Mutations in a nanobody directed at a Paenibacillus GIY-YIG domain-containing protein

Target, the GIY-YIG domain-containing protein: MADWSRVLPFTPESAELIPEEIGIFVFLTKQLDNRMYKVIYVEQTTNLRARYLDYVNGEEPYLLEHAINYRYVVEPKQEARDAEEKLVLTEGSPTLNLIKNGALSIN

Starting nanobody (both chains numbered sequentially): QVQLVESGGGLVQVGGSLRLSCVVSGSISNNYWMGWYRQAPGKRREMVADINRVGRTVYAGSVKGRFTISRDNAKKTSYLQMNNVKPEDTGVYYCRLFYGRAYWGQGTQVTVSS

Co-folded model of the target and the binder:
Amino acid sequence: MADWSRVLPFTPESAELIPEEIGIFVFLTKQLDNRMYKVIYVEQTTNLRARYLDYVNGEEPYLLEHAINYRYVVEPKQEARDAEEKLVLTEGSPTLNLIKNGALSIN
Amino acid sequence: QVQLVESGGGLVQVGGSLRLSCVVSGSISNNYWMGWYRQAPGKRREMVADINRVGRTVYAGSVKGRFTISRDNAKKTSYLQMNNVKPEDTGVYYCRLFYGRAYWGQGTQVTVSS
């Protein structure tokens, strides 16, 4: 089981908690009534902190508008990253990933 | 060059209200977060509230429900409305603009007296 971080708020302040390492992050909704979070977006990156700051700076406006929280995992092995990303895509059907690959339209 | 000027600090009684303002001058993208931080004597500076370009807000747990952050993009101004203040709200309040890096104001003192 992947060693995901705790749920962190999507703010510039929380970037200090993110290591400059290879890994995966997900953007999340607010906590739902069942105490779970809906995944909005998943991405692998070679530098978790630098990529997170791109989104803080508005590279993807959808995330500024809809993301409340996030989680990350440091994972240097590509095969493990690919497997974990595939699981998140399959189980979570993240909205922004579906929009970017043409499976959904932005309203 | 970006400059931030806070105003509105002062003395306020427990349970009272105070409104802080932060005016941004200089040339900068409008894709920034405006935040308020505070530092009590002998403590680390801590985040109080943050607001992004589209109006989404985040609050520290200790102020949620009592403080409200807002921004007026036309006036390049951020506001922190502090209601039902407590002694632990005493400290120097700093506005912070974040775009690629943090830019800080000089701070404004807030003192809550009983």

All structures and effects on binding were computed predictions, and none was measured.

Trial 1. Introduced into the starting design, Asn31Ser+Val54Gly+Phe98Tyr produced a large predicted loss in binding, and the complex could not be modelled reliably. Asn31 in CDR1 had only grazed target Asn57, whereas Val54 in CDR2 had packed against target Leu64 and Glu65, and Phe98 in CDR3 against target Pro12, Leu53 and Val56. Glycine removed a packing side chain and tyrosine brought a hydroxyl to a nonpolar patch; either may have been costly.

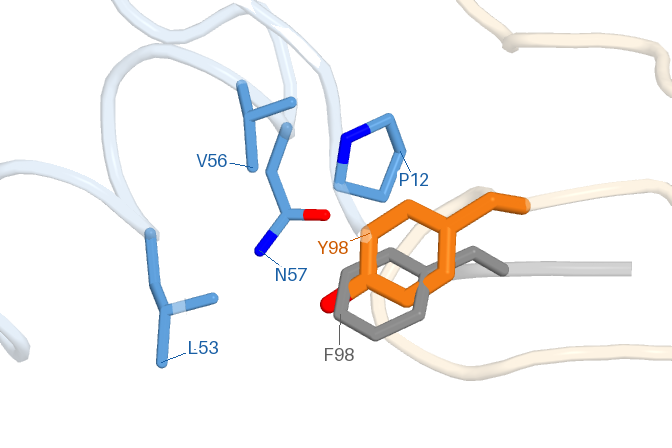
Phe98Tyr beside target Pro12, Leu53, Val56 and Asn57, with the old side chain gray, the new one orange and target residues blue. Only one of the repeated predictions is pictured each time, with dashes for its possible hydrogen bonds; only those that persist from model to model count as bonds in the text.

Trial 2. With Asp50Glu+Arg96Ile swapped in, the nanobody ended up a much weaker predicted binder, with no dependable placement on the target. Asp50 in CDR2 and Arg96 in CDR3 had each only brushed target Pro12. The pair lengthened an acid and removed a positive charge near target Glu13, which may have been electrostatically unfavorable.

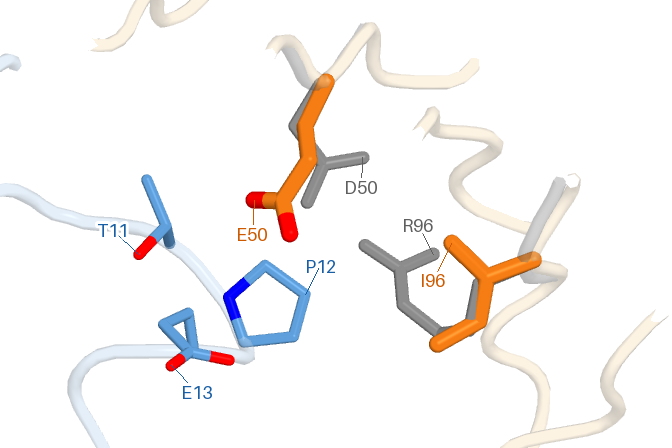
Asp50Glu+Arg96Ile, overlaid on the earlier pose, with target Thr11, Pro12 and Glu13.

Trial 3. Introducing Asp50Arg+Phe98Arg+Tyr99Asn sharply lowered predicted affinity and left the binding mode uncertain. Asp50 and the CDR3 residue Tyr99 had made only marginal contact, with target Pro12 and Asn57 respectively. Replacing the Phe98 ring with a charge on a hydrophobic patch was a plausible cause, although this trial did not isolate it.

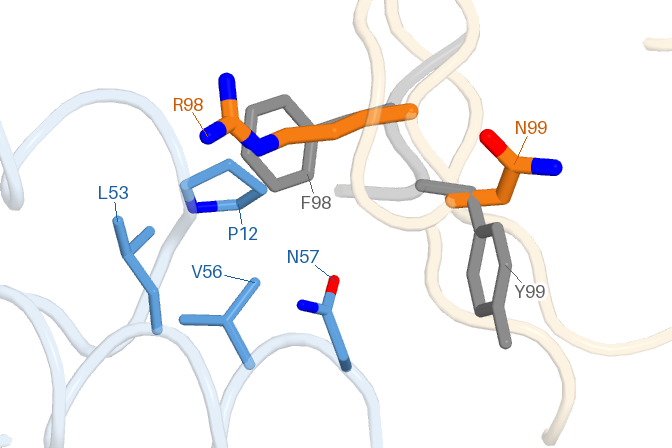
Phe98Arg+Tyr99Asn, overlaid on the earlier pose, with target Pro12, Leu53, Val56 and Asn57.

Trial 4. In the running best, still the starting design, Arg56Phe+Phe98Trp caused a large drop in computed binding, and no credible complex emerged. Arg56 in CDR2 had hydrogen-bonded to the backbone of target Glu65 and lain against target Ile68. Phenylalanine has no side-chain hydrogen-bond donor, and tryptophan may have been too bulky for the site of Phe98.

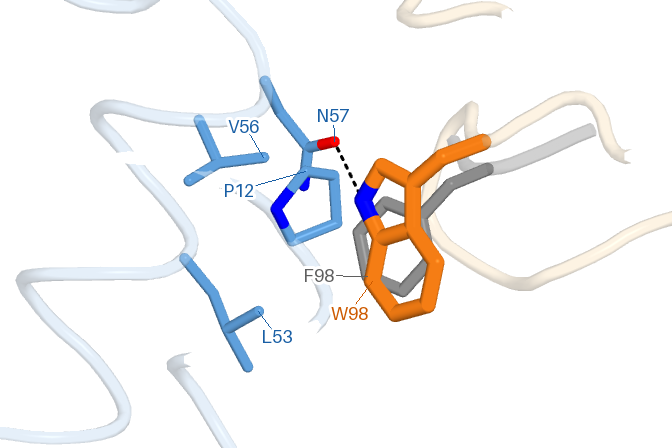
Phe98Trp with target Pro12, Leu53, Val56 and Asn57.

Trial 5. Swapping in Asn31His+Asp50Met gave a far weaker predicted binder whose position on the target was unresolved. The original residues had made only glancing contact with target Asn57 and Pro12, so the contacts did not explain the result.

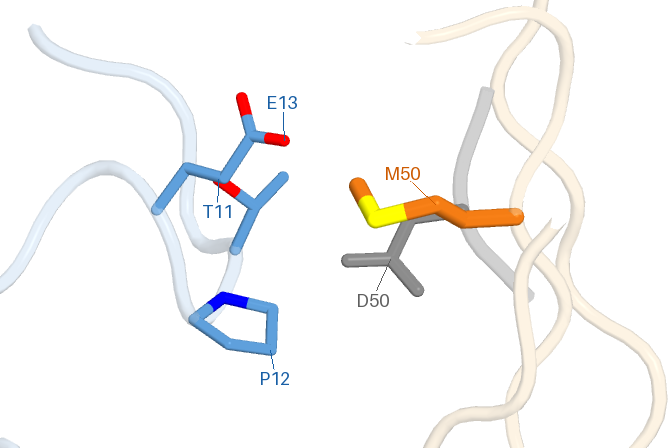
Asp50Met with target Thr11, Pro12 and Glu13.

Trial 6. Introducing Arg56Tyr alone greatly lowered modelled affinity, and no reliable pose was found. Arginine's long, flexible side chain had reached both target Ile68 and the backbone of target Glu65. A rigid, uncharged ring presumably suited this helix end poorly, even with a hydroxyl available for hydrogen bonding.

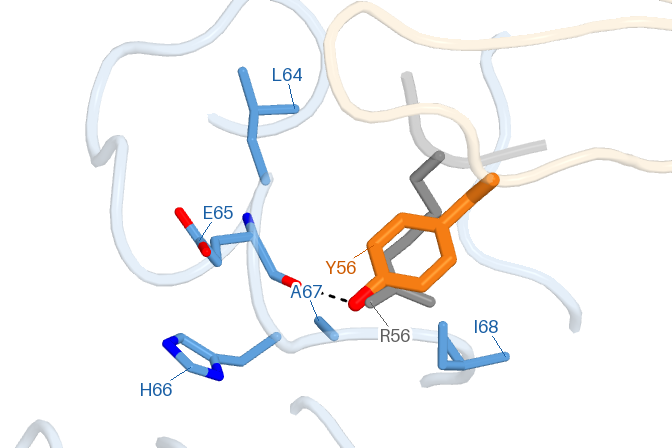
Arg56Tyr with target Leu64, Glu65, His66, Ala67 and Ile68.

Trial 7. Introduced into the running best, Arg96Ser produced a large predicted loss in binding and an ill-defined complex. The slight contact of Arg96 with target Pro12 could hardly account for this. Together with trial 2, the result suggested that the arginine supplied useful charge near target Glu13 or supported the shape of CDR3.

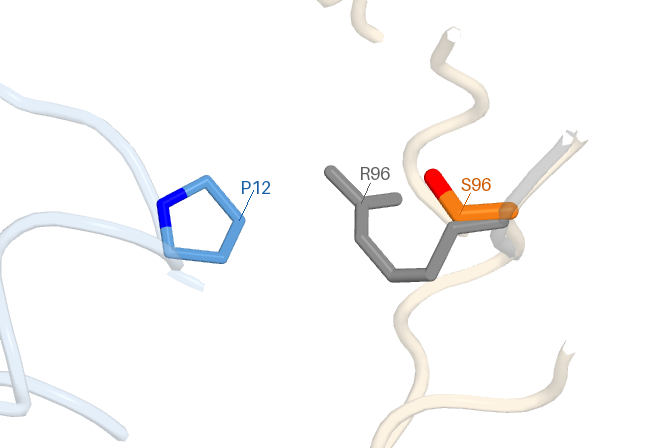
Arg96Ser, overlaid on the earlier pose, with target Pro12.

Trial 8. With Gly100Arg swapped in, the nanobody ended up a stronger predicted binder and became the running best. Gly100 in CDR3 had offered only a backbone hydrogen bond to target Asn57. Arginine kept that bond, packed against target Leu53 and formed a salt bridge with target Asp54, apparently suiting a helix face with adjacent nonpolar and acidic residues. Target Asn57 also gained hydrogen bonds from the backbones of binder Asn31 and Phe98 and packing from binder Tyr99, while binder Trp33 lost its contact with target Leu64.

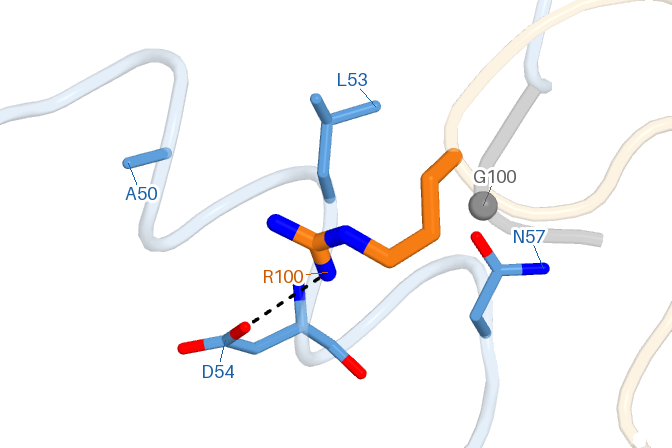
Gly100Arg with target Ala50, Leu53, Asp54 and Asn57.

Trial 9. Introducing Phe98Pro lowered predicted affinity. Proline touched target Pro12 and Asn57 but no longer reached target Leu53 or Val56, and the backbone hydrogen bond to Asn57 disappeared. Binder Tyr32 moved onto target Asn57 and Leu64, while binder Asn31, Tyr37 and Asn52 lost hydrogen bonds to target Asn57, Glu13 and Leu64, respectively. The small nonpolar ring thus seemed to permit docking but covered less of the patch.

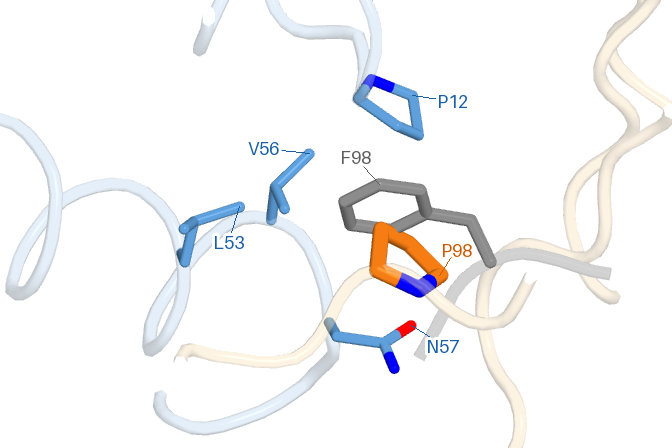
Phe98Pro with target Pro12, Leu53, Val56 and Asn57.

Trial 10. Placed in the running best, Trp33Met produced a steep fall in computed binding, with no trustworthy pose. Trp33 in CDR1 had packed against target Thr11, Pro12 and Val56 and hydrogen-bonded to the Val56 backbone. Methionine, though hydrophobic, has neither the broad indole face nor its NH donor, which probably explained the loss.

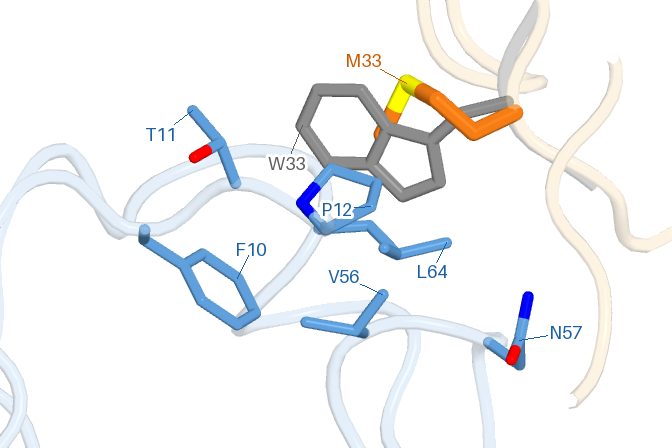
Trp33Met, overlaid on the earlier pose, with target Phe10, Thr11, Pro12, Val56, Asn57 and Leu64.

Trial 11. Swapping in Phe98Lys left a much weaker predicted binder that could not be placed reliably. The phenyl ring had covered target Pro12, Leu53 and Val56. A slender chain ending in a charge was likely a poor partner for these nonpolar residues.

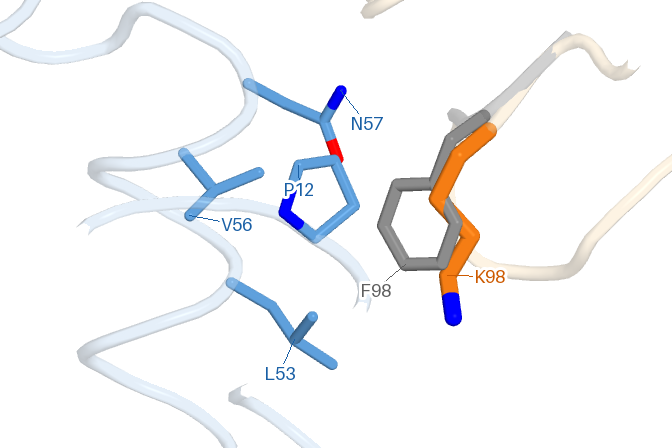
Phe98Lys, overlaid on the earlier pose, with target Pro12, Leu53, Val56 and Asn57.

Trial 12. Introducing Arg56Pro+Val58Gly+Arg100Leu greatly reduced predicted affinity and left the docking uncertain. In CDR2, Arg56 had rested on target Ile68 and Val58 on target Thr11, and proline and glycine could both have disturbed that loop. Leucine at position 100 could not form the salt bridge to target Asp54. The separate costs were not resolved.

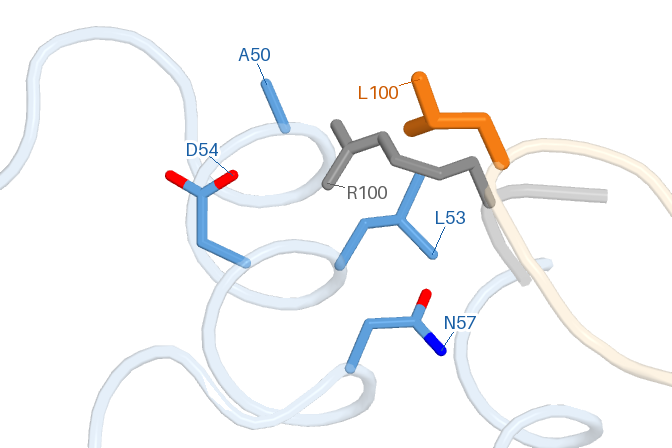
Arg100Leu, overlaid on the earlier pose, with target Ala50, Leu53, Asp54 and Asn57.

Trial 13. Introduced into the running best, Arg56Trp produced a large modelled loss in binding, without a well-defined complex. In this background, Arg56 had only packed against target Ile68, so a lost hydrogen bond was not a sufficient explanation. As with tyrosine, added ring bulk or the missing charge may have mattered.

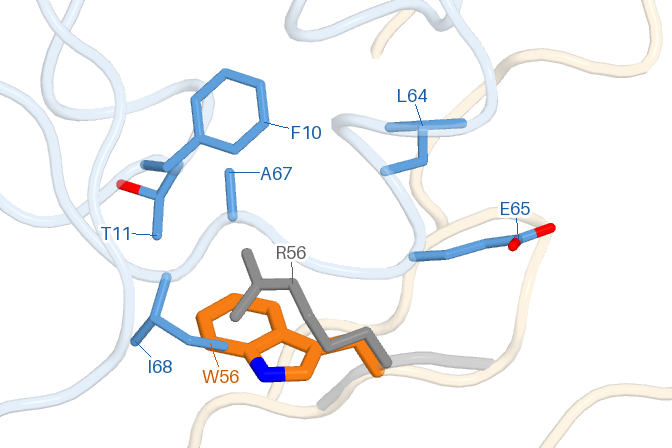
Arg56Trp with target Phe10, Thr11, Leu64, Glu65, Ala67 and Ile68.

Trial 14. With Phe98Arg swapped in alone, the nanobody ended up a far weaker predicted binder with no settled pose. This mutation from trial 3 was therefore damaging by itself in the current background. Like lysine, arginine presumably could not replace the ring against target Pro12, Leu53 and Val56.

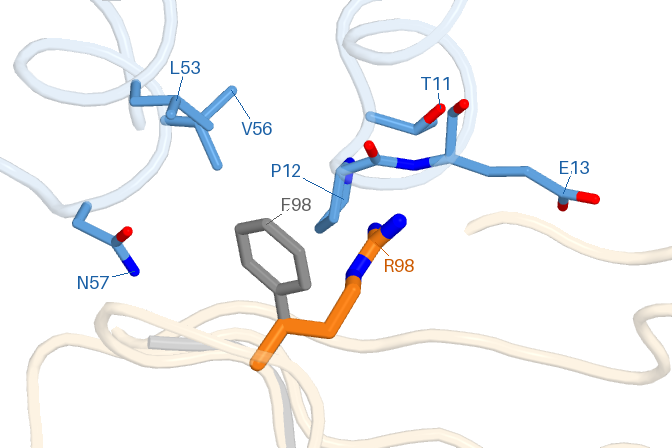
Phe98Arg, overlaid on the earlier pose, with target Thr11, Pro12, Glu13, Leu53, Val56 and Asn57.

Trial 15. Introducing Arg53Pro+Tyr99Leu raised predicted affinity, and both mutations were carried forward. Arg53 in CDR2 had only skimmed target Pro61 and Leu64, whereas proline packed against Leu64 and may have stiffened the loop. Leu99 lay against target Asn57 as tyrosine had. Binder Trp33 regained target Leu64, Arg96 formed a salt bridge with target Glu13, and Arg100 hydrogen-bonded to the backbone of target Ala50. Packing of binder Trp33 and Val58 on target Thr11, and of binder Arg56 on target Ile68, was lost. Neither mutation could be credited alone.

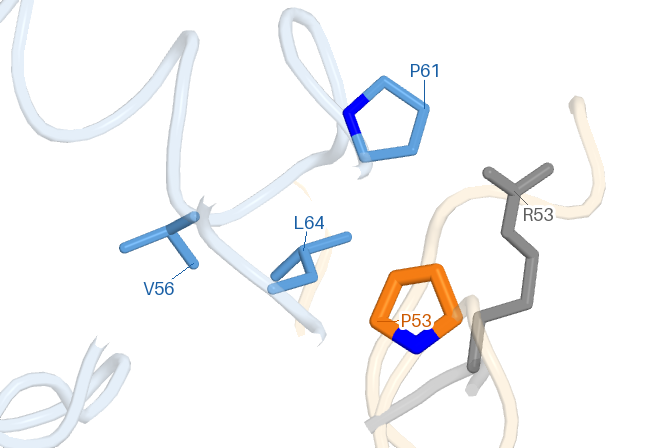
Arg53Pro with target Val56, Pro61 and Leu64.

Trial 16. In the new running best, Trp33Ile+Asn52Leu+Phe98Ile produced a large predicted loss in binding, and no convincing pose remained. The mutations removed both aromatic rings from target Pro12 and Val56. They also removed the side chains of Trp33 and the CDR2 residue Asn52, which had hydrogen-bonded to the backbones of target Val56 and Leu64, respectively. Hydrophobicity alone appeared to be an inadequate substitute.

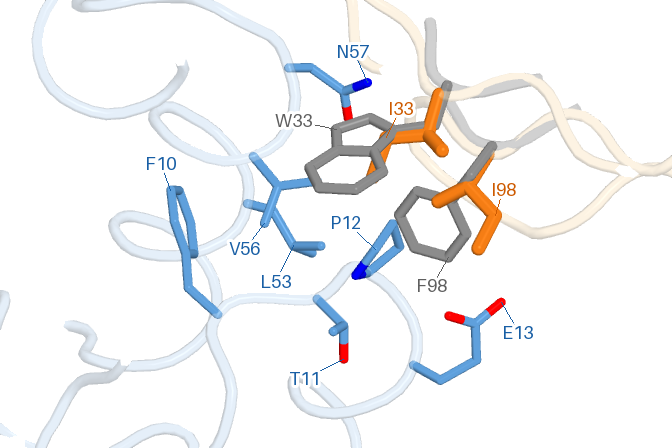
Trp33Ile+Phe98Ile, overlaid on the earlier pose, with target Phe10, Thr11, Pro12, Glu13, Leu53, Val56 and Asn57.

Trial 17. Swapping in Tyr32Met+Leu99Pro gave a much weaker predicted binder. Tyr32 in CDR1 had grazed target Asn57, and methionine made no persistent contact. Pro99 scarcely reached Asn57, where leucine had packed, and binder Asn31 lost its backbone hydrogen bond to it. Binder Arg56 exchanged hydrogen bonds to the backbones of target Leu64 and Ala67 for one to Glu65, while binder Trp33 and Tyr37 gained packing on target Thr11 and Glu13, respectively. Either mutation may have distorted the loops around target Asn57.

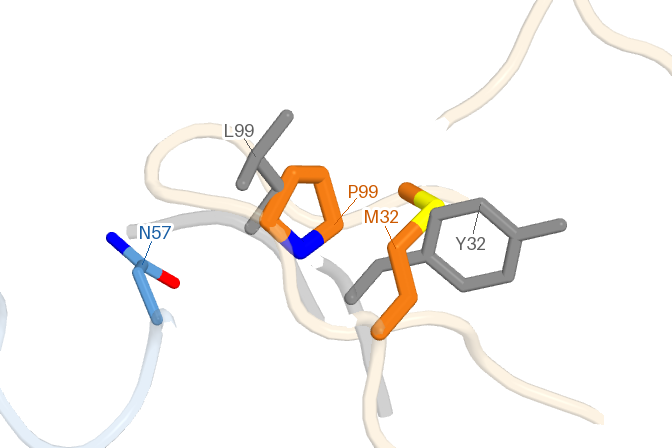
Tyr32Met+Leu99Pro with target Asn57.

Trial 18. Introducing Asn30Asp+Met34Ile+Val58Ile raised computed affinity, and this variant became the running best. Positions 30 and 34 in CDR1 made no lasting target contact before or after, and Ile58 only brushed target Thr11, which Val58 had no longer reached. The contacts did not explain the gain, which may have been an indirect effect on loop shape.

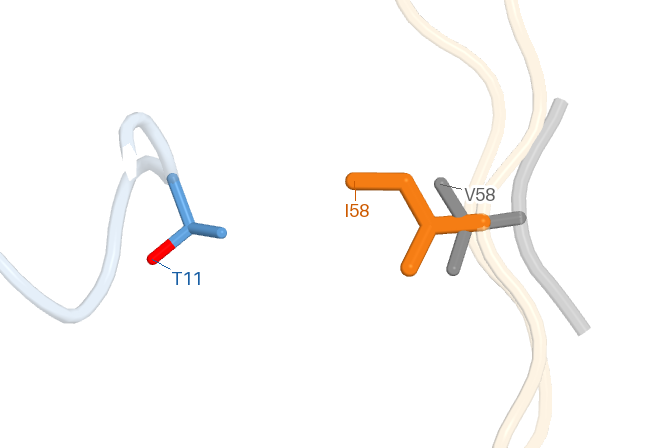
Val58Ile with target Thr11.

Trial 19. Introduced into the running best, Phe98Met+Arg100Leu produced a large predicted loss in binding and no reliable complex. Methionine removed the ring from target Pro12, Leu53 and Val56. Leucine might still have packed on target Leu53, but could replace neither the salt bridge to target Asp54 nor the hydrogen bond to the target Ala50 backbone. Either change could have been responsible.

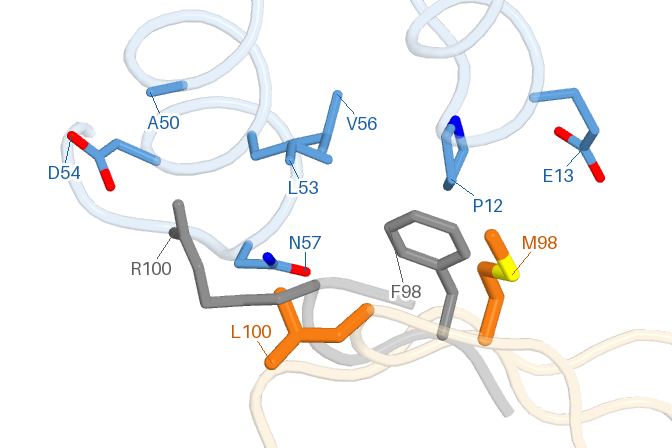
Phe98Met+Arg100Leu with target Pro12, Glu13, Ala50, Leu53, Asp54, Val56 and Asn57.

The best design overall was that of trial 18, carrying Asn30Asp+Met34Ile+Arg53Pro+Val58Ile+Tyr99Leu+Gly100Arg. It was predicted to bind far better than the starting nanobody, and its interface was modelled with confidence.

Final sequence: QVQLVESGGGLVQVGGSLRLSCVVSGSISDNYWIGWYRQAPGKRREMVADINPVGRTIYAGSVKGRFTISRDNAKKTSYLQMNNVKPEDTGVYYCRLFLRRAYWGQGTQVTVSS

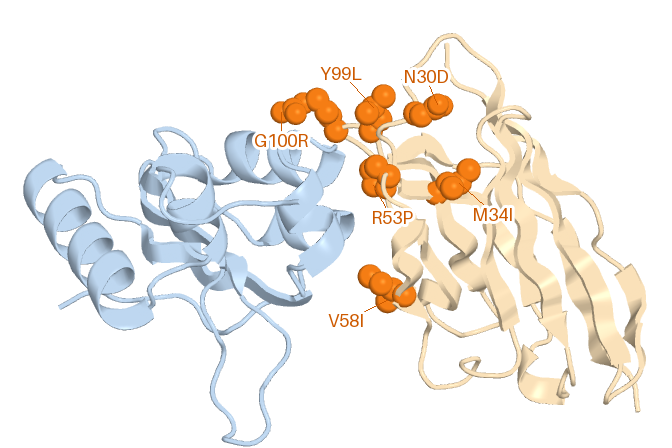
The whole final complex, with the target pale blue, the binder pale orange and side chains that differ from the start as orange spheres.

The predictions favored an aromatic core, with binder Trp33 and Phe98 covering target Pro12, Leu53, Val56 and Leu64 between them, and Trp33 hydrogen-bonding to the Val56 backbone. Around it they favored arginines at binder positions 100 and 96, paired with target Asp54 and Glu13; framework Tyr37 also hydrogen-bonded to Glu13. Binder Asp50 remained close to this like-charged residue, but its replacements were tried only in combinations, all of which fared poorly.

Target Asn57 was held by the backbones of binder Asn31, Phe98 and Arg100, with Leu99 alongside. At the helix bearing target Pro61, Leu64 and Glu65, the favored design placed compact nonpolar side chains, binder Pro53 and Val54, while binder Asn52 and Arg56 bonded to the target backbone at Leu64 and, for Arg56, Ala67.

The predictions argued against replacing binder Trp33 or Arg96, against a positive charge or proline at position 98, and against aromatic rings at position 56. Less directly, since those variants carried other mutations, they also disfavored leucine at position 100 and proline at position 99.